# Mutating a minibinder against a carboxyltransferase domain

The target was a carboxyltransferase domain-containing protein from Sphingomonadaceae: MAVPRPTIHICDDWISINLPDMDRVLAARNILSADVRWTEIVPGIDSIAIQFDPALVSPADAASMASDQISDLTQMAGMSPSTKVIPVCYDAALAPDSEYAAKKLGITTETLSSWHAAQIQRVAMLGFMPGFAYLESMEGCSDIGRLANPRQSVAPGSIGIIGRQSCIYSFDSPGGWPIIGRTPLRLFDPAKDQPALLSAGDTVRFEAISKDAFDHWPQETEQ

The starting design was a 65-residue minibinder with four helices: SNKYEPYYFFLYEPIVRKFGGELSPDTRAEIRRRLVEEGVIEVFKYLREDLGLDEESVNEVISII

The predicted pose of the binder on its target:
């Protein structure tokens, strides 16, 4: 089966190729990984970003090479990635937007945690910042939208929700996602061989924990 | 090895796209350095304070995070 001609964007030493869904993005990553001329390959939500060395490959040639390499994604059965269980505290102290989210979902703030934790999520992207996870649920469709005014500082570990998507902030950053909880886990540790806790394609299940458990979570990261 | 830079592409490209011709090559290089070495908050401060870019436009980029 032929894929539609993708939109390709060149930005400095990167190419971004739009693809129709996460499965095709992950299939493209697997195919592109066979070519060592791609210095980095980063899955996005509906695109894949590929870095090249412009001293060795022109941007136009890089775009042609990548497009040709991913021209047939019909055999897109990927590896079976790991399953991760991520503890999340949904307590109001860590969830400034839980009333907004619950209202949009038509449920109470008391049931929001069980509703969110019941969903099976898949990591669609690691991006925006190291270890930041952008996840997609099969069931979580909602009218929840971005905040009208983004926060200038969102705490690391914060769990955001928009539509059928969730995210996990890895560092202190500005952000526009409504925040419904926080994980005590560290999402990125540069001292490790695999610095990011999550990988694109991972299955994630959130597990609600109490505020007390959050506050006393064992510290096993950092140095 | 720069373990940080690949993750920033999906933030860096929207910055370049939004502000485009207002960003010289030297400015683009500084944005990339700040993403890697200082973090996202410092980059958005740089856009607002040092470059004086339109606050509504900067907030539109932030809203993708």
């Amino acid at each position: 089966m032929a894929v539609p001609r993708p939109t390709i964007h060149i930005c400095d030493d990167w190419i971004s190729i739009n693809l129709p869904d996460m499965d095709r993005v992950l299939a493209a990553r697997n195919i592109l990984s066979a070519d060592v001329r791609w210095t980095e390959i980063v899955p996005g939500i509906d695109s894949i970003a590929i870095q090249f060395d412009p001293a060795l490959v022109s941007p136009a040639d890089a775009a042609s090479m990548a497009s040709d390499q991913i021209s047939d994604l019909t055999q897109m059965a990927g590896m079976s990635p790991s399953t991760k269980v991520i503890p999340v505290c949904y307590d109001a102290a860590l969830a400034p937007d839980s009333e907004y989210a619950a209202k949009k979902l038509g449920i109470t703030t008391e049931t929001l945690s069980s509703w969110h934790a019941a969903q099976i999520q898949r990591v669609a992207m690691l991006g925006f910042m190291p270890g930041f996870a952008y996840l997609e649920s099969m069931e979580g469709c909602s009218d929840i939208g971005r905040l009208a005014n983004p926060r200038q500082s969102v705490a690391p570990g914060s769990i955001g929700i928009i539509g059928r998507q969730s995210c996990i902030y890895s560092f202190d950053s500005p952000g526009g996602w409504p925040i419904i909880g926080r994980t005590p886990l560290r999402l990125f540790d540069p001292a490790k061989d695999q610095p990011a806790l999550l990988s694109a394609g991972d299955t994630v299940r959130f597990e609600a924990i109490s505020k007390d458990a959050f506050d006393h979570w064992p510290q096993e990261t950092e140095q | 090895s720069n373990k940080y830079e690949p993750y920033y592409f999906f933030l860096y490209e929207p910055i370049v796209r939004k502000f485009g011709g207002e960003l010289s090559p030297d400015t683009r290089a500084e944005i990339r350095r700040r993403l890697v070495e200082e973090g996202v908050i410092e980059v958005f401060k740089y856009l607002r304070e040092d470059l004086g870019l339109d606050e509504e436009s900067v907030n539109e980029v932030i809203s993708i995070i």

The binder's first helix lay across target strands bearing Cys11, Trp14, Val42 and Ala49, and against a hydrophobic loop running from Phe128 to Pro130. Its second helix faced the target's acidic Asp12 and Asp13, while the third and fourth reached a loop around target Pro174.

All structures and outcomes here are computed predictions, and none was measured in an experiment. Each design was made from, and compared with, the best one so far, called the working design.

## Design 1: L11A

Binder Leu11, in the first helix, packed against target Phe128. Shortening it to alanine brought a large predicted loss. The model could not place the variant with confidence, perhaps because a methyl group is too short to cover the aromatic ring.

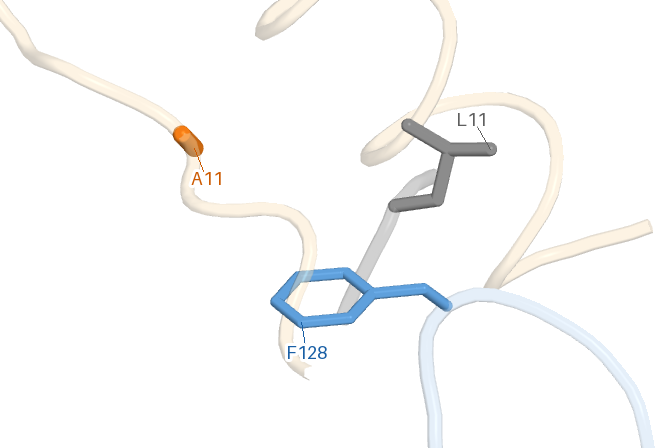
L11A laid onto the earlier design's pose near target Phe128, with the old side chain gray, the new one orange and target residues blue. In every panel, a dashed line is a polar contact in that particular model; a bond that most other predictions lack is treated as absent in the text.

## Design 2: F10I

Phe10, also in the first helix, sat among target Val42, Pro43, Gly44, Ala49, Met125 and Phe128. Isoleucine gave a predicted loss, with no reliable pose. Although hydrophobic, its short, branched side chain probably could not fill this pocket as a flat ring did.

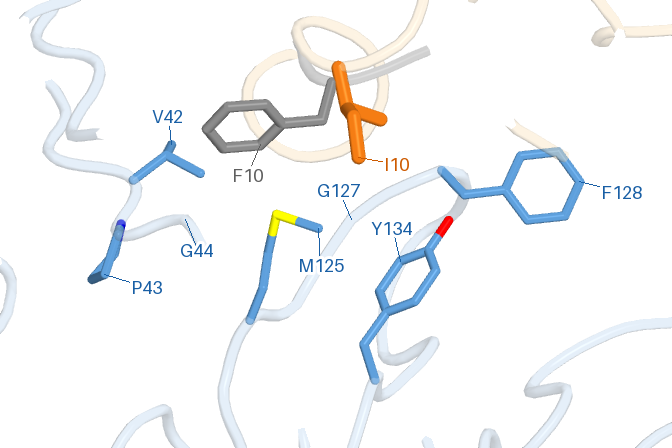
F10I beside target Val42, Pro43, Gly44, Met125 and Phe128.

## Design 3: Y12A

Binder Tyr12 rested on target Cys11 and hydrogen-bonded to Asp12. The predicted loss with alanine was large, and the binding position became uncertain. Alanine has neither a ring nor a hydroxyl, so it presumably gave up both interactions.

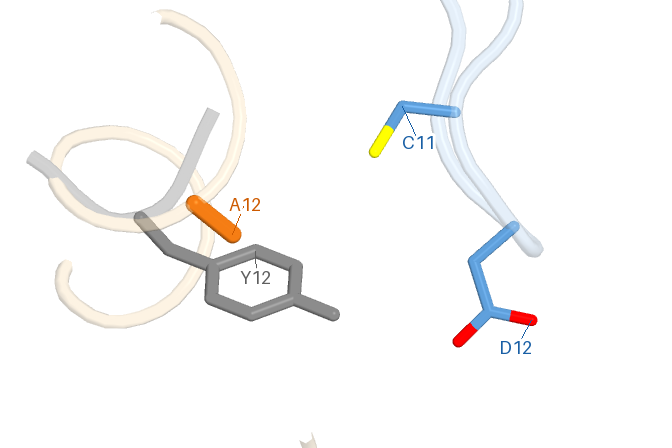
Y12A next to target Cys11 and Asp12.

## Design 4: R34K and V40P

Arg34, in the second helix, had no steady target contact, while Val40, in the third, packed on target Met129 and Ser173. The prediction was essentially unchanged, and neither mutation was kept. Lys34 also stayed clear of the target, and Pro40 only grazed Met129 and Asp172 through Pro174, suggesting that close packing here mattered little.

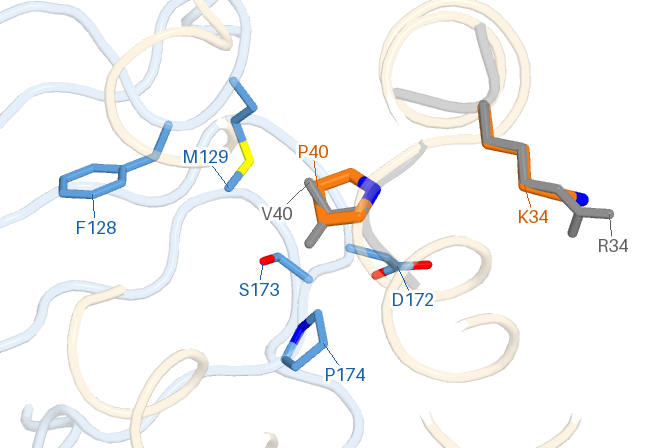
V40P and R34K, with target Phe128, Met129, Asp172, Ser173 and Pro174.

## Design 5: Y4M and Y12H

In the first helix, Tyr4 lay against target Pro130, Phe188 and Pro190, and Tyr12 met Cys11 and Asp12. Replacing both produced a large predicted loss and no dependable pose. Histidine may be too short to reproduce the Tyr12 hydrogen bond, but its effect could not be separated from that of Met4.

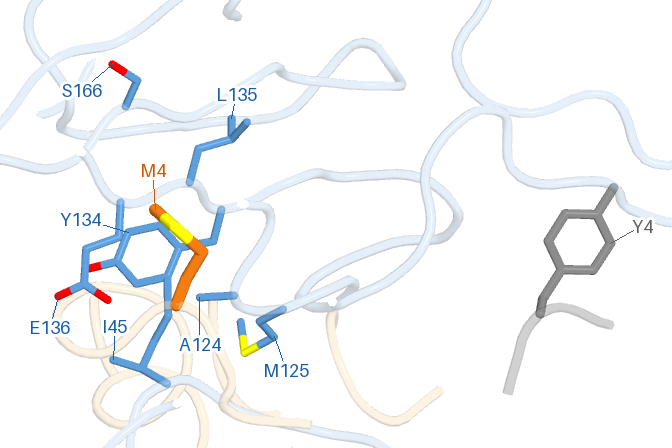
Y4M laid onto the earlier design's pose, with target residues including Ile45, Met125 and Tyr134.

## Design 6: F10M

Methionine was tried in place of binder Phe10, in the pocket bounded by target Val42, Ala49 and Met125. A predicted loss followed, and the docking was uncertain. Since both a branched and a flexible hydrophobic chain had now fallen short, the pocket seemed to prefer an aromatic ring.

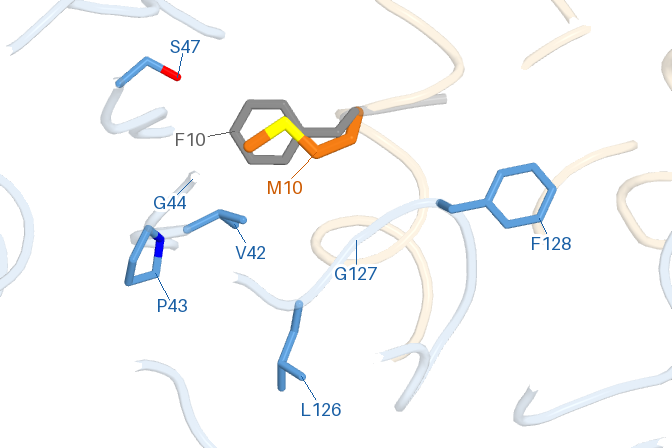
F10M among target Val42, Pro43, Gly44, Ser47 and Phe128.

## Design 7: Y8M and Y12T

Tyr8, in the first helix, covered target Phe128, Met129 and Pro130, while Tyr12 contacted Cys11 and Asp12. Together the mutations caused a large predicted loss, leaving no trustworthy placement. Threonine's hydroxyl probably sits too near the backbone to replace tyrosine's, though removing the Tyr8 ring may also have contributed.

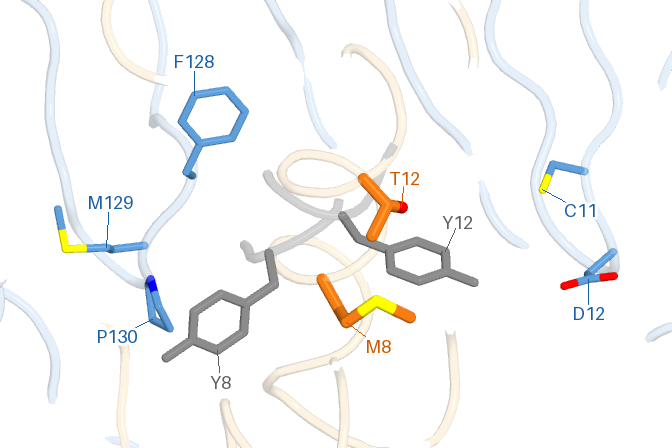
Y8M and Y12T, with target Cys11, Asp12, Phe128, Met129 and Pro130.

## Design 8: E5Q and Y8W

Binder Glu5 only brushed target Gln51, whereas Tyr8 packed along the Phe128 loop. This pair registered a predicted loss, without a settled pose. Tryptophan may have been too bulky for the loop, although removing the charge at position 5 was not tested separately.

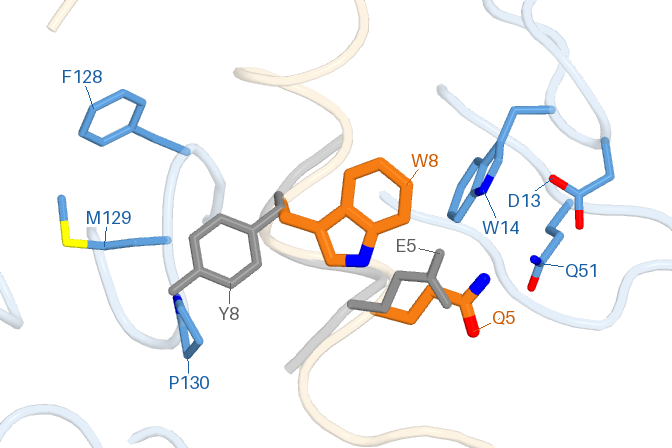
Y8W and E5Q, with target Trp14, Gln51, Phe128, Met129 and Pro130.

## Design 9: F10Y

This mutation added a hydroxyl to binder Phe10, whose ring packed between target Val42, Ala49, Met125 and their neighbors. It gave a predicted gain and became the working design.

Tyr10 retained the packing and added hydrogen bonds to target Ser47 and to the backbone of Val42, Gly44 and Ala49. The pocket apparently combined greasy walls with polar groups that a hydroxyl on the ring could reach.

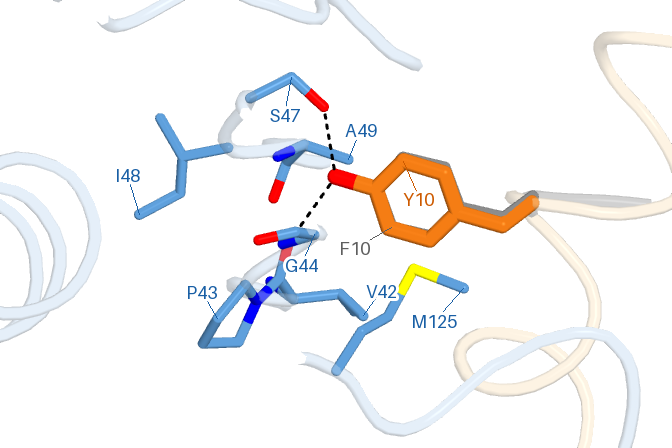
F10Y surrounded by target Val42, Gly44, Ser47, Ala49 and Met125.

## Design 10: T27D and I64L

Thr27, in the second helix, made no steady contact, and Ile64, in the fourth, packed on target Phe128. The outcome was a predicted loss.

Asp27 stayed off the target and Leu64 still touched Phe128, but binder Tyr10 lost its own Phe128 contact and Ile65 lost a backbone hydrogen bond to target Gly176. Leucine's different branching may have shifted the shared packing, though Asp27 could not be excluded.

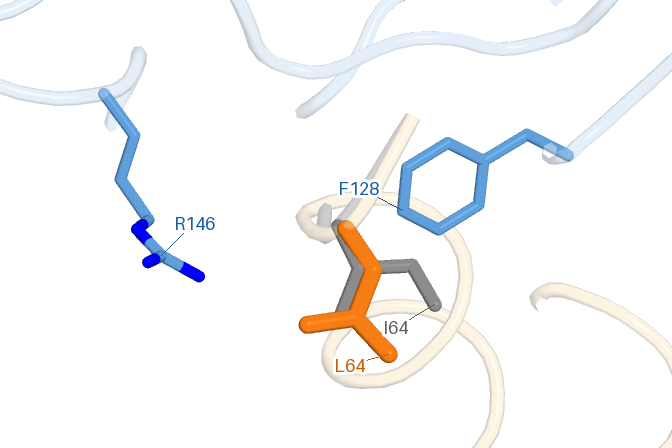
I64L near target Phe128 and Arg146.

## Design 11: F9L and I64T

Phe9, in the first helix, contacted target Trp14, Ser16 and Ala49, and Ile64 leaned on Phe128. A large predicted loss resulted, and no pose was convincing. Both mutations reduced hydrophobic surface, so either could have loosened the fit.

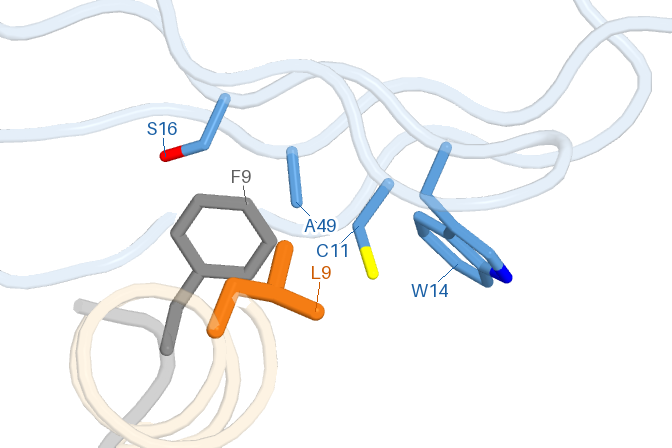
F9L beside target Cys11, Trp14, Ser16 and Ala49.

## Design 12: L11V and R32Y

Binder Leu11 touched target Phe128, while Arg32, in the second helix, formed salt bridges with Asp12 and Asp13. The variant suffered a large predicted loss and could not be docked reliably. Valine shortened a side chain already sensitive to trimming, and tyrosine removed a positive charge, so both were plausible causes.

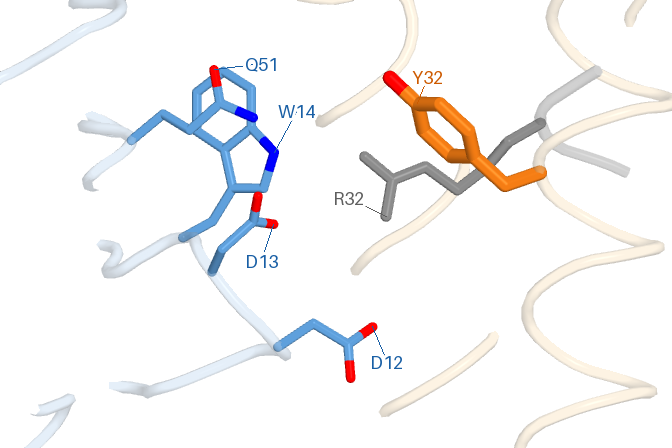
R32Y near target Asp12, Asp13, Trp14 and Gln51.

## Design 13: I41R and E56K

Ile41, in the third helix, packed on target Ser153, Asp172, Ser173 and Pro174. Glu56, in the fourth, had no lasting contact. A predicted gain made this the working design, carrying both mutations forward.

Arg41 still packed on Pro174, and it added a salt bridge to Asp172 and a hydrogen bond to the Gln152 backbone. Elsewhere, binder Tyr7 picked up target Met129, while binder Phe44 and Ile65 lost contacts with Pro174 and Trp177, respectively. Arginine's long stem and charged tip seemed to suit this partly polar patch, but Lys56, though out of contact, may have helped through overall charge.

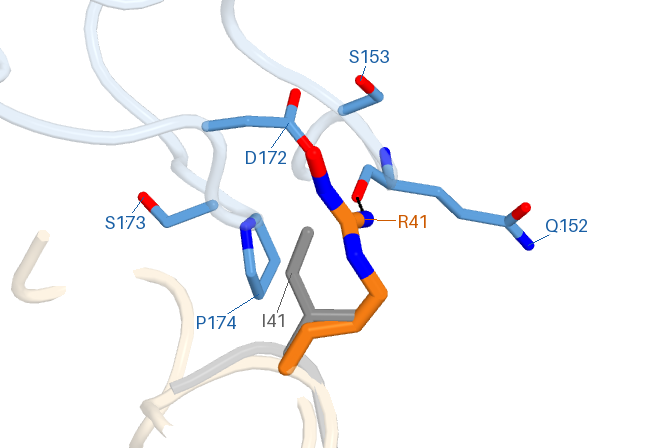
I41R with target Gln152, Ser153, Asp172, Ser173 and Pro174.

## Design 14: Y7W and S63W

Tyr7, in the first helix, packed on target Leu126, Met129, Pro130 and Phe188, and its backbone bonded to that of Phe128. Ser63, in the fourth, made a backbone hydrogen bond to target Arg146. Introducing two tryptophans led to a large predicted loss and an unresolved pose. Crowding at either position was a possible explanation.

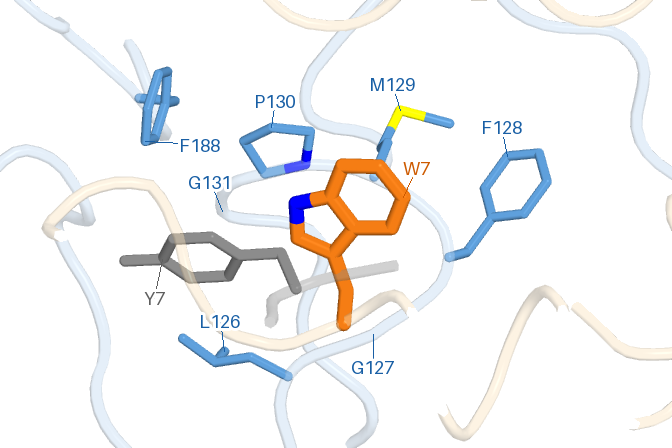
Y7W beside target Leu126, Phe128, Met129, Pro130 and Phe188.

## Design 15: P14H and R17K

Neither Pro14 nor Arg17, both in the first helix, touched the target steadily. The pair yielded a predicted gain, and both entered the working design.

His14 remained out of contact, but Lys17 packed on target His9, which binder Glu13 now also touched and hydrogen-bonded. Binder Phe9 traded target Ser16 for Cys11, and Tyr10 lost its Pro43 contact and Gly44 hydrogen bond. Proline lacks the backbone NH used in helical hydrogen bonds, so replacing it may have let the helix settle differently, though neither mutation was tested alone.

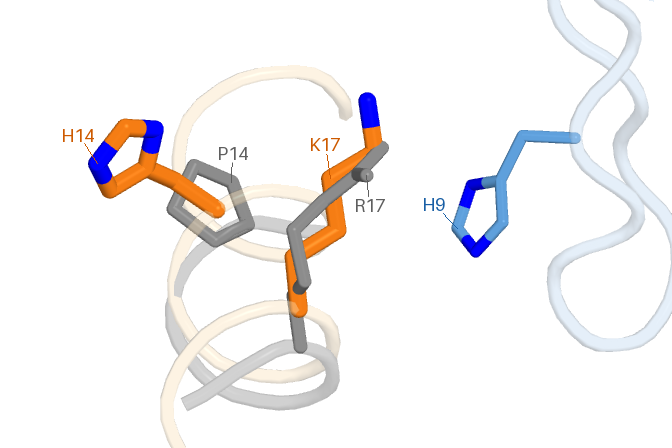
R17K and P14H, with target His9.

## Design 16: E5K and R28M

Binder Glu5 had no steady partner, whereas Arg28, in the second helix, formed a salt bridge with target Asp12. This design showed a large predicted loss.

Met28 made no steady contact, and Lys5 just skimmed target Gln51. Binder Lys3 gained hydrogen bonds, but Pro6, Tyr12 and Glu13 each lost an interaction. The missing salt bridge was a likely cause, although the charge reversal at position 5 may have added to it.

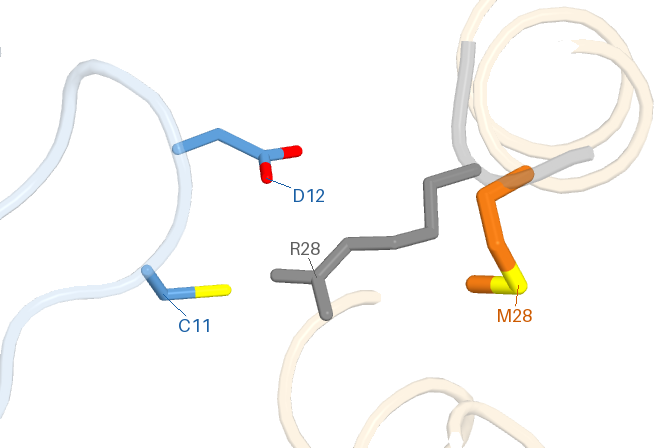
R28M near target Cys11 and Asp12.

## Design 17: R32N

Binder Arg32 paired with both Asp12 and Asp13 on the target. On its own, asparagine produced a predicted loss. Short and neutral, it reached neither aspartate, and binder Pro6 also left target Trp14. New packing by binder Tyr4, Tyr8 and Val40 apparently could not make up for the salt bridges.

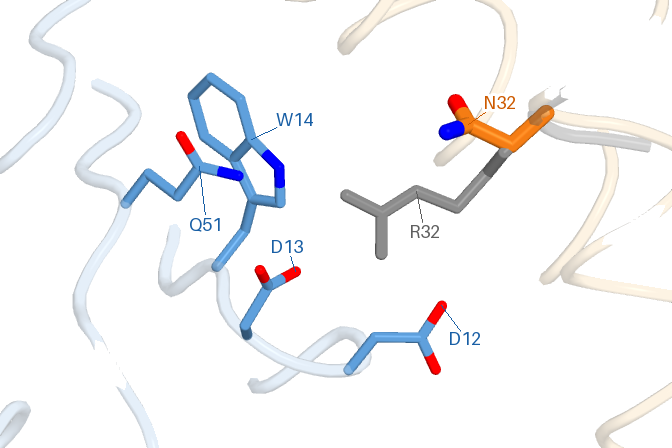
R32N with target Asp12, Asp13, Trp14 and Gln51.

## Design 18: K17R and R41I

These mutations restored two starting residues. Binder Lys17 had packed on target His9, while Arg41 had engaged Gln152, Asp172 and Pro174. The predicted loss was large.

Arg17 still touched His9, but binder Glu13 no longer did. Ile41 packed on target Asp172 through Pro174 without the salt bridge or hydrogen bond. This fitted the idea that Arg41 mattered, without ruling out a role for Lys17.

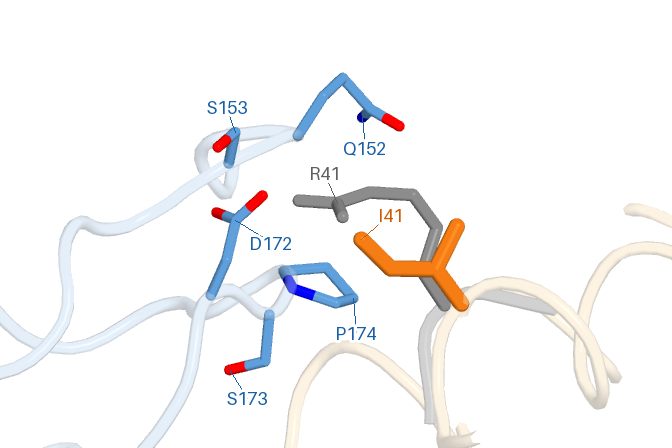
R41I beside target Gln152, Ser153, Asp172, Ser173 and Pro174.

## The best design

Design 15 was the overall best, combining F10Y, P14H, R17K, I41R and E56K: SNKYEPYYFYLYEHIVKKFGGELSPDTRAEIRRRLVEEGVREVFKYLREDLGLDEKSVNEVISII

It showed a large predicted gain over the start, and its interface was modelled with confidence.

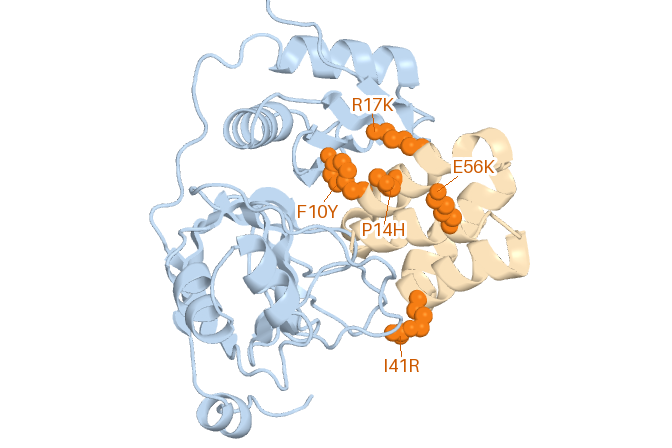
The final complex, with the target pale blue, the binder pale orange and side chains that differ from the start as orange spheres.

## What this target wants from a binder

The predictions favor a first helix rich in aromatic and hydrophobic side chains. Single mutations supported tyrosine at position 10, where it fills a pocket and bonds to target Ser47 and nearby backbone; leucine at 11, against target Phe128; and tyrosine at 12, against target Cys11 and Asp12. Binder Tyr4, Tyr7, Tyr8, Phe9 and Ile64 also appear worth keeping, though they were changed only in pairs.

Around this core, the predictions favor long, positive side chains facing the target's aspartates. The evidence is clearest for binder Arg32 at Asp12 and Asp13, and less direct for Arg28 at Asp12 and Arg41 at Asp172. Binder His14 and Lys17 were favored together, with new contacts at target His9, while position 40 tolerated proline.

The predictions argue against shrinking the core side chains, putting a nonaromatic residue at position 10, or removing the salt bridges. Extra bulk also calls for caution, since both designs that introduced tryptophan gave predicted losses.